The target is a Shewanella acyloxyacyl hydrolase, or possibly one domain of it: MLRNAIHFAITFILFTSLNVNATEKPSLSAGISTWGVLDAARLHSLVLNYEHHELSQLYGIKPTVIVMLGEQSHSYFAIGAAKYFEITPQLSFGIGFSSGYVNKTENLGYNLEFYSRAILNYELAKEQFMTLEVGHISNAGFSDKNPGSENVVLSYGWSF

The starting design is a 70-residue minibinder: QSSIPPNMSGMTKEELMRQILKVIFEIIEVIVNSDDDDGGDGDEDRRRLAQLISELFELAFALLAKEMEQ

The two are predicted to dock like this:
């Protein structure tokens, strides 16, 4: 009885410590983006995302750097910000806004791109998370019919 | 073309978050159901997805505004 109570107390303490939401901290994540999510001719990209720690003087936004490396040799580099709202200790909703540069103009018509995203962030373990994102890119190139202007991203990341 | 929910300034943070989660599940439903042959109009699903994403960002900005009041 006493041994079991001690094991329960240790387990409970460890469990509650592991339930800290890490969206406040710097993070690096990698994932896959699928553009044209409702179209038959979808395009896929590797997504690398760095978020800096929350800036309390700026309403808790996280400065953000995004790199996408995609099919058809396109690349995208952007900087911006993200903001998270805690739903539970393990689950947060976020939004992100970024402005960036694409290296290929044949489908885009213009190199400057604005990217907005909505984010679900789930803490898998201490300082490890997954995200599911839906995003929209606004520009003349991406507003044509191919590829689509919306994407879905599934990522895995680490906070530190 | 107003997709703005009425009276977002009068909603609590909890009401805003509940609506955000509802919209997220609607987005997932649109995406998951998009690979049937659409009854012949994929543009309708695309318009609905765009509208849902816009509503989601409007709700998120309202939530941010509530945090800024504190």
């Amino acid at each position: 009885m006493l041994r079991n109570a001690i094991h329960f107390a240790i387990t409970f303490i460890l469990f509650t410590s592991l339930n800290v939401n890490a969206t406040e901290k710097p993070s690096l994540s990698a994932g896959i983006s699928t553009w044209g999510v409702l179209d038959a001719a979808r395009l896929h990209s590797l997504v690398l995302n760095y978020e800096h720690h929350e800036l309390s003087q700026l309403y808790g936004i996280k400065p953000t750097v995004i790199v996408m490396l995609g099919e058809q040799s396109h690349s995208y580099f952007a900087i911006g910000a993200a903001k998270y709202f805690e739903i539970t200790p393990q689950l947060s909703f976020g939004i992100g806004f970024s402005s960036g540069y694409v290296n290929k103009t044949e489908n885009l018509g213009y190199n400057l791109e604005f990217y907005s995203r909505a984010i679900l962030n789930y803490e898998l373990a201490k300082e490890q998370f997954m995200t599911l994102e839906v995003g929209h890119i606004s520009n003349a190139g991406f507003s044509d019919k191919n590829p689509g202007s919306e994407n879905v991203v599934l990522s895995y990341g680490w906070s530190f | 073309q107003s997709s703005i929910p009425p009276n977002m300034s009068g909603m609590t943070k909890e009401e805003l978050m509940r609506q955000i989660l509802k919209v997220i599940f609607e987005i997932i439903e649109v995406i998951v159901n998009s690979d049937d042959d659409d009854g012949g109009d994929g543009d309708e699903d695309r318009r609905r997805l765009a509208q849902l994403i816009s509503e989601l960002f409007e709700l998120a900005f309202a939530l941010l505004a509530k945090e800024m009041e504190q």

Two binder helices lie against a site made mostly of target strands, which carry K83, F85, I87, F93, I95, F97, A118, L120, V134 and E150. Loops add V37, L38, D39 and Y59. All structures and binding effects here come from computation, not experiment. Each trial modifies the baseline, the best design so far.

Trial 1 is R46F, and the modelled interaction gets much weaker. R46, on the binder's second helix, rests against the target's L38 and forms a salt bridge with D39. Phenylalanine cannot pair with that acid, a likely cost, though the variant has no reliable pose to inspect.

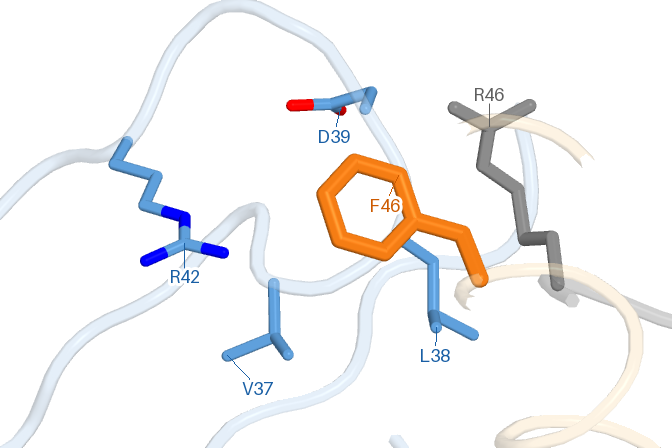
R46F near the target's L38 and D39, with the old side chain gray, the new one orange and target residues blue. Here and below, any dashes link polar atoms that lie close in one sampled model; some don't hold up in repeat predictions, and the text doesn't count them.

Trial 2, E67F, is predicted to be strongly deleterious. Near the end of the same helix, E67 pairs with the target's K83 and leans on F85. A ring might suit F85, but it would leave K83 without its partner. The variant's placement is uncertain.

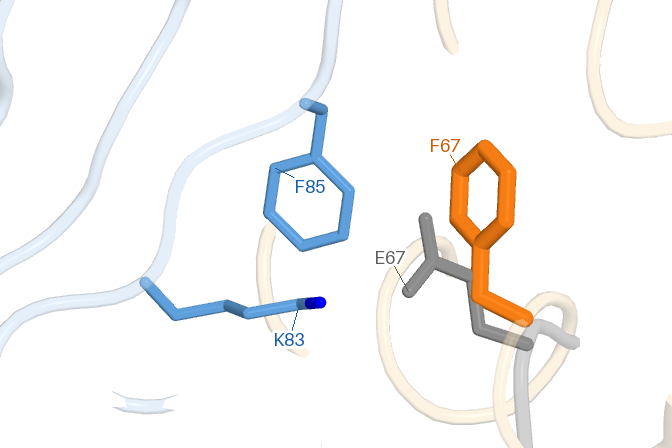
E67F laid onto the earlier design's pose, beside target residues K83 and F85.

With R46L in trial 3, the modelled interface deteriorates sharply, and no dependable pose emerges. Leucine could in principle lie against the target's L38, but it offers D39 no charge. Hydrophobic contact alone seems insufficient here.

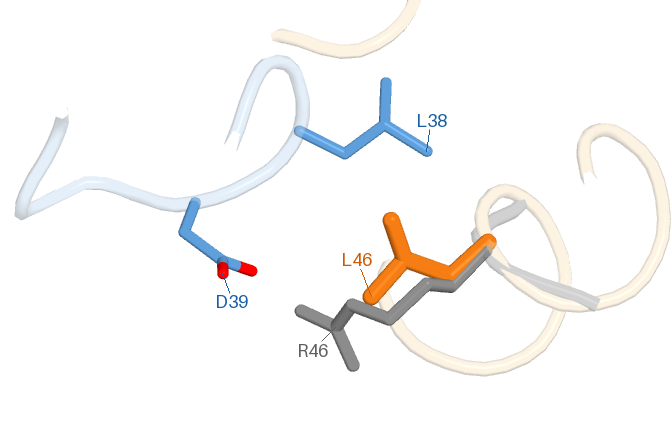
R46L beside the target's L38 and D39.

Trial 4, R46K, is predicted to be neutral, and the baseline stays. Lysine keeps both the contact with the target's L38 and the salt bridge to D39. Set beside phenylalanine and leucine, this suggests that the positive charge is what counts.

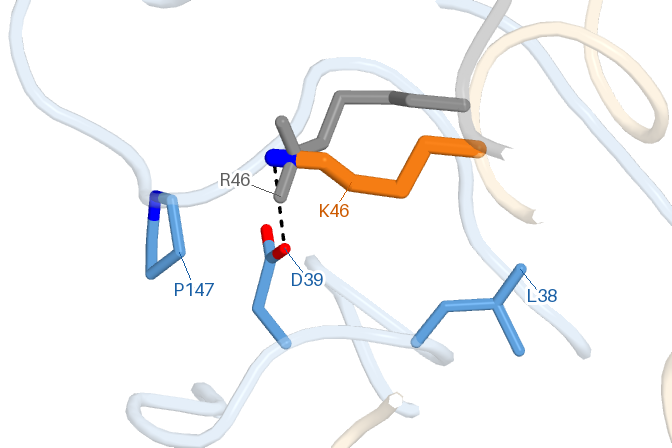
R46K with target residues L38, D39 and P147.

L56N, in trial 5, is expected to hurt. Midway along the second helix, L56 sits against the target's F93 and A118. The new pose is unreliable, but asparagine's polar amide is probably a poor match for these nonpolar neighbors.

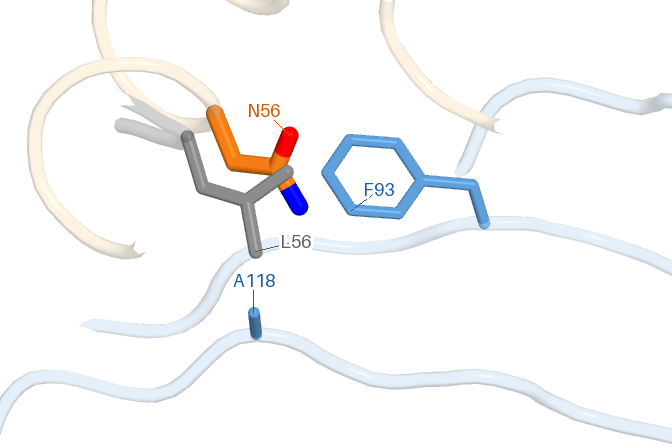
L56N next to the target's F93 and A118.

In trial 6, A60G makes the modelled interaction much stronger and enters the baseline. Alanine presses on the target's F93 and I95, whereas glycine only grazes them and F85. The contacts do not explain the gain. Glycine usually destabilizes a helix, but removing the methyl group may let this one settle more comfortably on the strands.

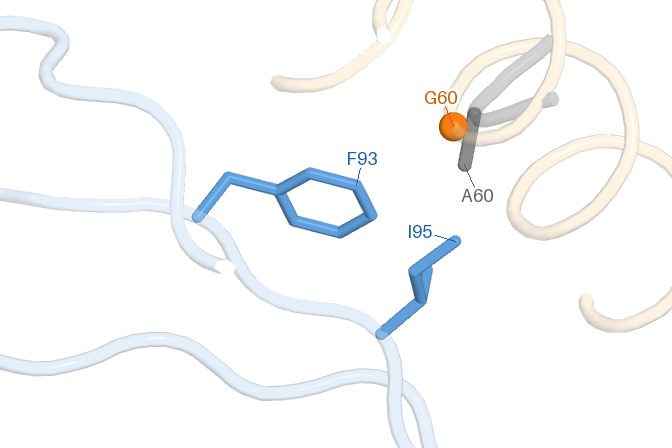
A60G facing the target's F93 and I95.

Trial 7 combines L56R/F57R and is predicted to be highly deleterious, leaving no trustworthy pose. Binder L56 covers the target's F93 and A118, while F57 lies across I95, F97, S116 and R117. Two long, charged side chains plausibly suit this largely nonpolar patch badly, though their effects cannot be separated.

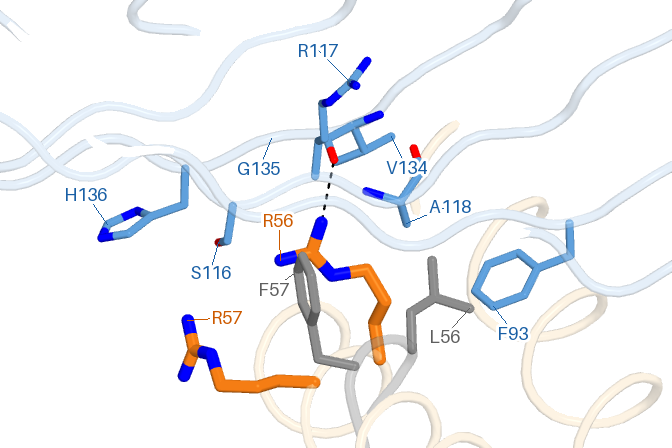
L56R/F57R among target residues F93, S116, R117 and A118.

Trial 8 makes E67L, which is expected to hurt badly. Like phenylalanine, leucine cannot replace the salt bridge to the target's K83, and the pose again becomes uncertain. A smaller hydrophobic side chain is apparently no remedy.

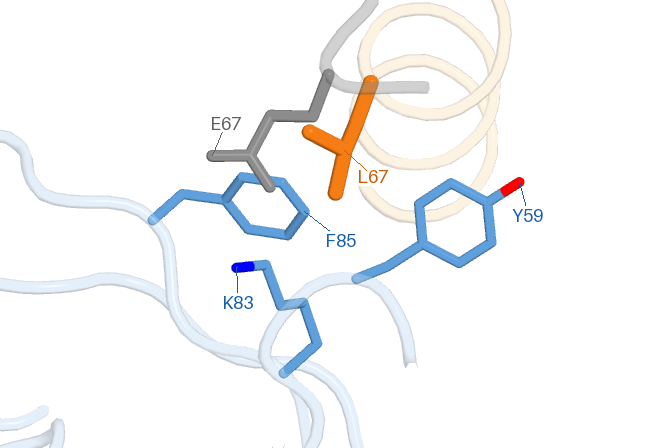
E67L near the target's Y59, K83 and F85.

For G60K, in trial 9, the modelled interaction gets far weaker. Glycine just skims the target's F85, F93 and I95, and the lysine variant cannot be placed with confidence. Since even alanine fares worse than glycine, a shortage of room is a reasonable inference.

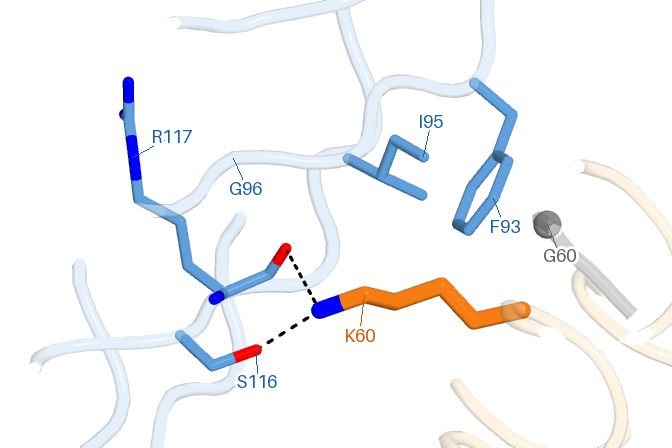
G60K with the target's F93, I95 and G96.

Trial 10 pairs L56I/E67Q, and the modelled interface deteriorates greatly. Isoleucine retains leucine's contacts with the target's F93 and A118. Glutamine gives up the K83 salt bridge and the F85 contact, hydrogen bonding instead to K83 and the backbone of Y59. The lost charge fits the other results at 67, but isoleucine's branched shape could also contribute.

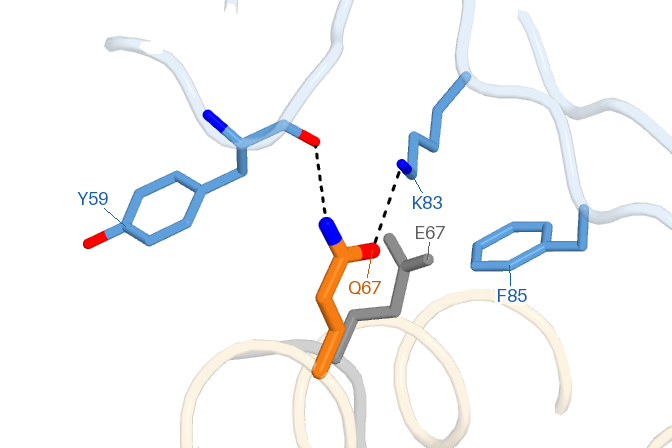
E67Q beside target residues Y59, K83 and F85.

L64F/E67L, in trial 11, is predicted to be severely deleterious and yields no credible pose. In the baseline, both binder residues touch the target's K83 and F85. E67L is already very costly alone, so this says little about phenylalanine at 64.

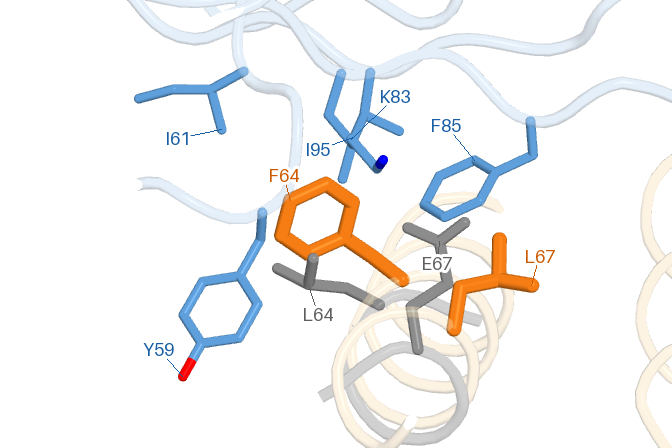
L64F/E67L laid onto the earlier design's pose, near the target's Y59, K83 and F85.

Trial 12, I24M, leaves the modelled interaction essentially unchanged and is not kept. On the binder's first helix, methionine meets the target's L120 just as isoleucine does. Either nonpolar shape seems to serve.

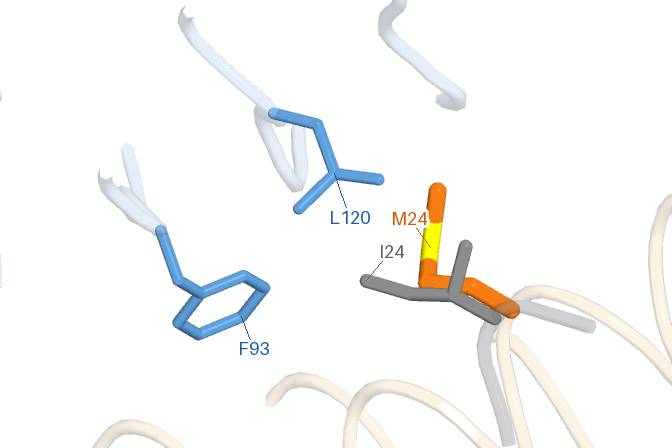
I24M alongside the target's F93 and L120.

I31W, in trial 13, is expected to hurt considerably. Farther along the first helix, I31 only brushes the target's V37 and V152. Tryptophan makes firmer contact with V37, and binder R46 and F57 pick up L38 and A118. However, R46 loses its D39 salt bridge, I27 leaves V134 and F57 leaves F97. The bulky ring may win its local contact by displacing the rest of the binder.

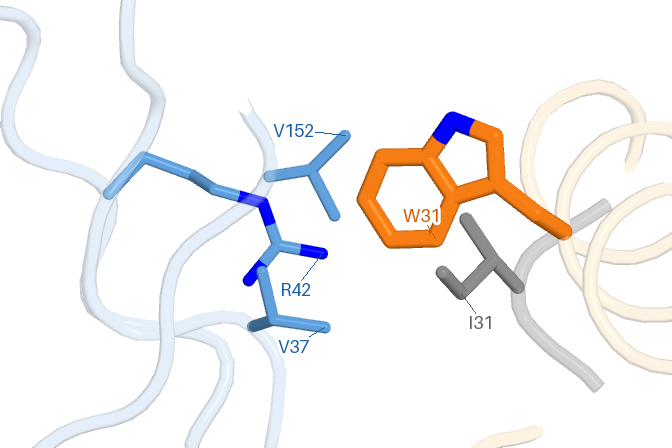
I31W with target residues V37, R42 and V152.

In trial 14, L21R weakens the modelled interaction. Leucine, on the first helix, lies against the target's I87, while arginine finds no lasting partner. Elsewhere, binder R46 swaps D39 for the backbone of P147, F61 leaves F97, and I53 and F57 gain G135 and G96. The missing hydrophobic contact is a plausible cause.

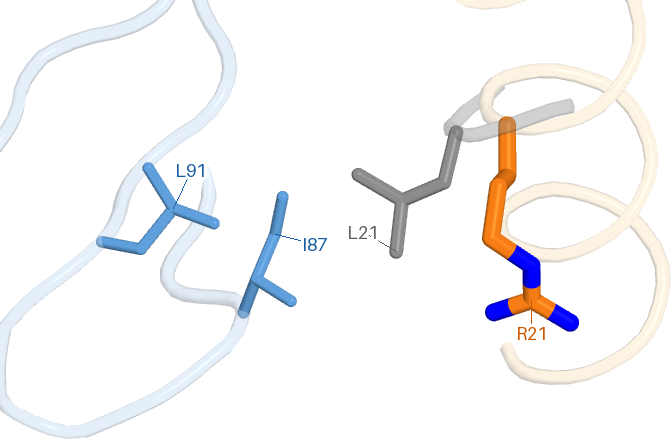
L21R near the target's I87 and L91.

Trial 15, F57Q, is predicted to be beneficial and is carried forward. Glutamine keeps contact with the target's I95 and S116, lets go of F97 and hydrogen bonds to the backbone of R117. Binder R46 shifts from D39 to the backbones of P147 and G148, I53 reaches G135, and F61 leaves F97. Similar shifts accompany L21R, so the new bond at 57 is the more likely source of the gain: an amide can satisfy a backbone group that a phenyl ring only covers.

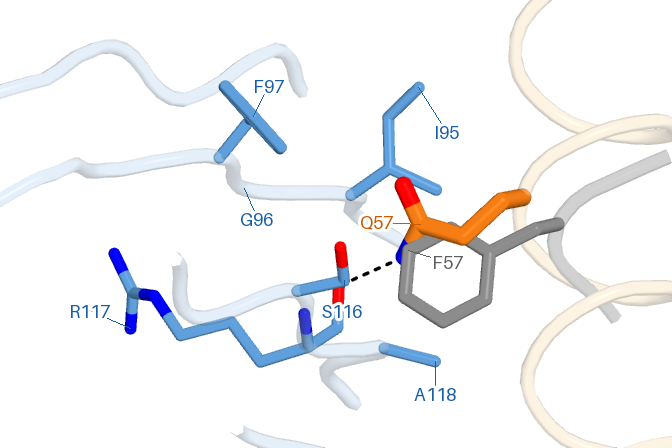
F57Q among the target's I95, F97, S116 and R117.

With I20F/F61V in trial 16, the modelled interface deteriorates drastically, and the pose is in doubt. In the baseline, I20 on the first helix touches the target's F93, and F61 on the second touches I95. Crowding at 20 or lost coverage at 61 could be responsible, but neither substitution is tried alone.

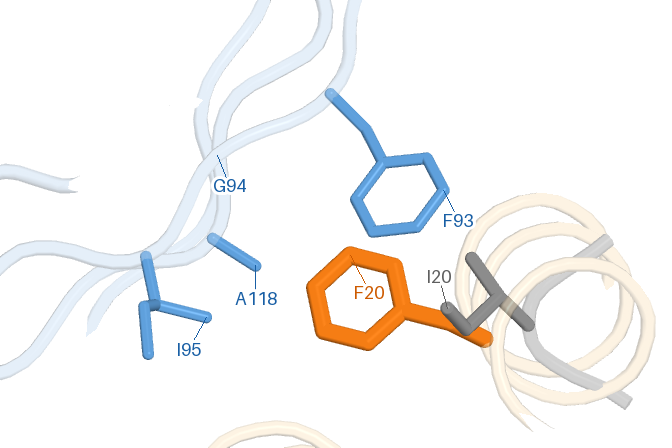
I20F with target residues F93, I95 and A118.

Trial 17, I20A/M68A, is predicted to be about neutral, so the baseline holds. The alanines still reach the target's F93 and Y59, respectively. Binder M17 and L63 gain contact with F93, perhaps making up for the smaller residue at 20, while F61 loses I95.

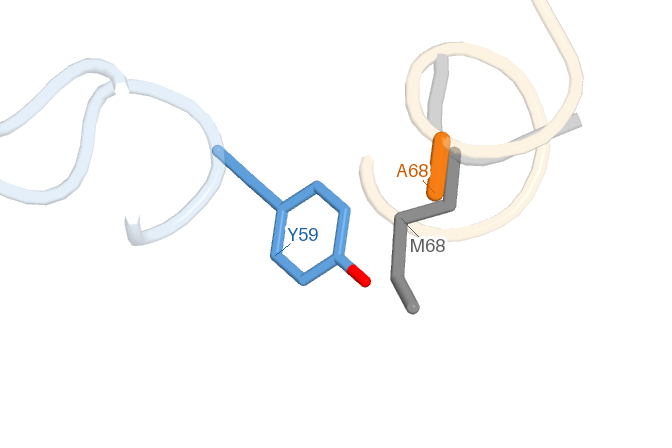
M68A beside the target's Y59.

In trial 18, M17K/A50R makes the modelled interaction stronger, and both substitutions are kept. On the first helix, K17 preserves methionine's contact with the target's I87 and adds a hydrogen bond to the backbone of E86. On the second, A50 hardly reaches the target's H136 and E150. R50 lies against both, forms a salt bridge with E150 and hydrogen bonds to the backbone of P147. Binder R46 meanwhile gives up its own bonds to E150, P147 and G148 and returns to D39. Each acid now has its own arginine, an appealing explanation, but the credit cannot be divided between the two substitutions.

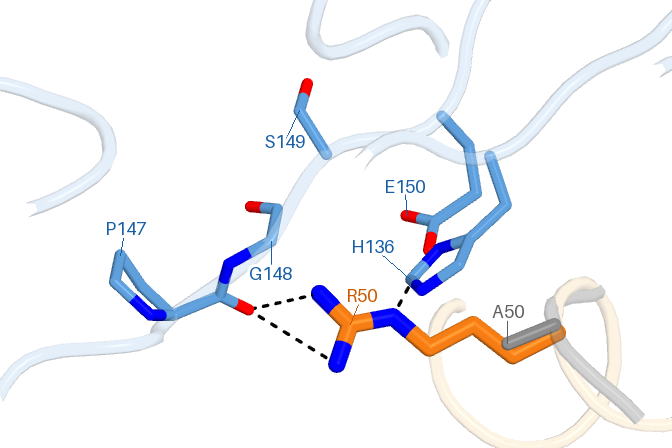
A50R with the target's H136, P147 and E150.

The best design overall carries M17K/A50R/F57Q/A60G. Its modelled interface is confidently placed, and it is predicted to bind much more strongly than the start: QSSIPPNMSGMTKEELKRQILKVIFEIIEVIVNSDDDDGGDGDEDRRRLRQLISELQELGFALLAKEMEQ

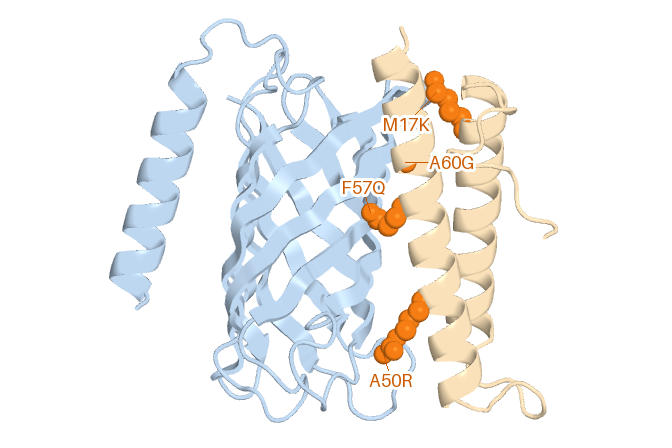
The final complex, with the target pale blue, the binder pale orange and side chains that differ from the start as orange spheres.

Against this target, the predictions favor a close-fitting, mostly nonpolar center with complementary charges on either side, carried largely by the second helix. Binder position 46 wants arginine or lysine near the target's D39, and position 67 wants glutamate opposite K83. Between them, the preferred choices are leucine at 56 against F93 and A118, glutamine at 57 to bond with the backbone of R117, and glycine at 60. Arginine at 50, facing E150, and lysine at 17, reaching the backbone of E86, are supported as a pair.

On the first helix, the predictions favor leucine over arginine at 21 and accept isoleucine or methionine at 24. Positions 20 and 68 tolerate alanine together. The changes to avoid are hydrophobic replacements at 46 or 67, asparagine at 56, paired arginines at 56 and 57, a long side chain at 60 and tryptophan at 31.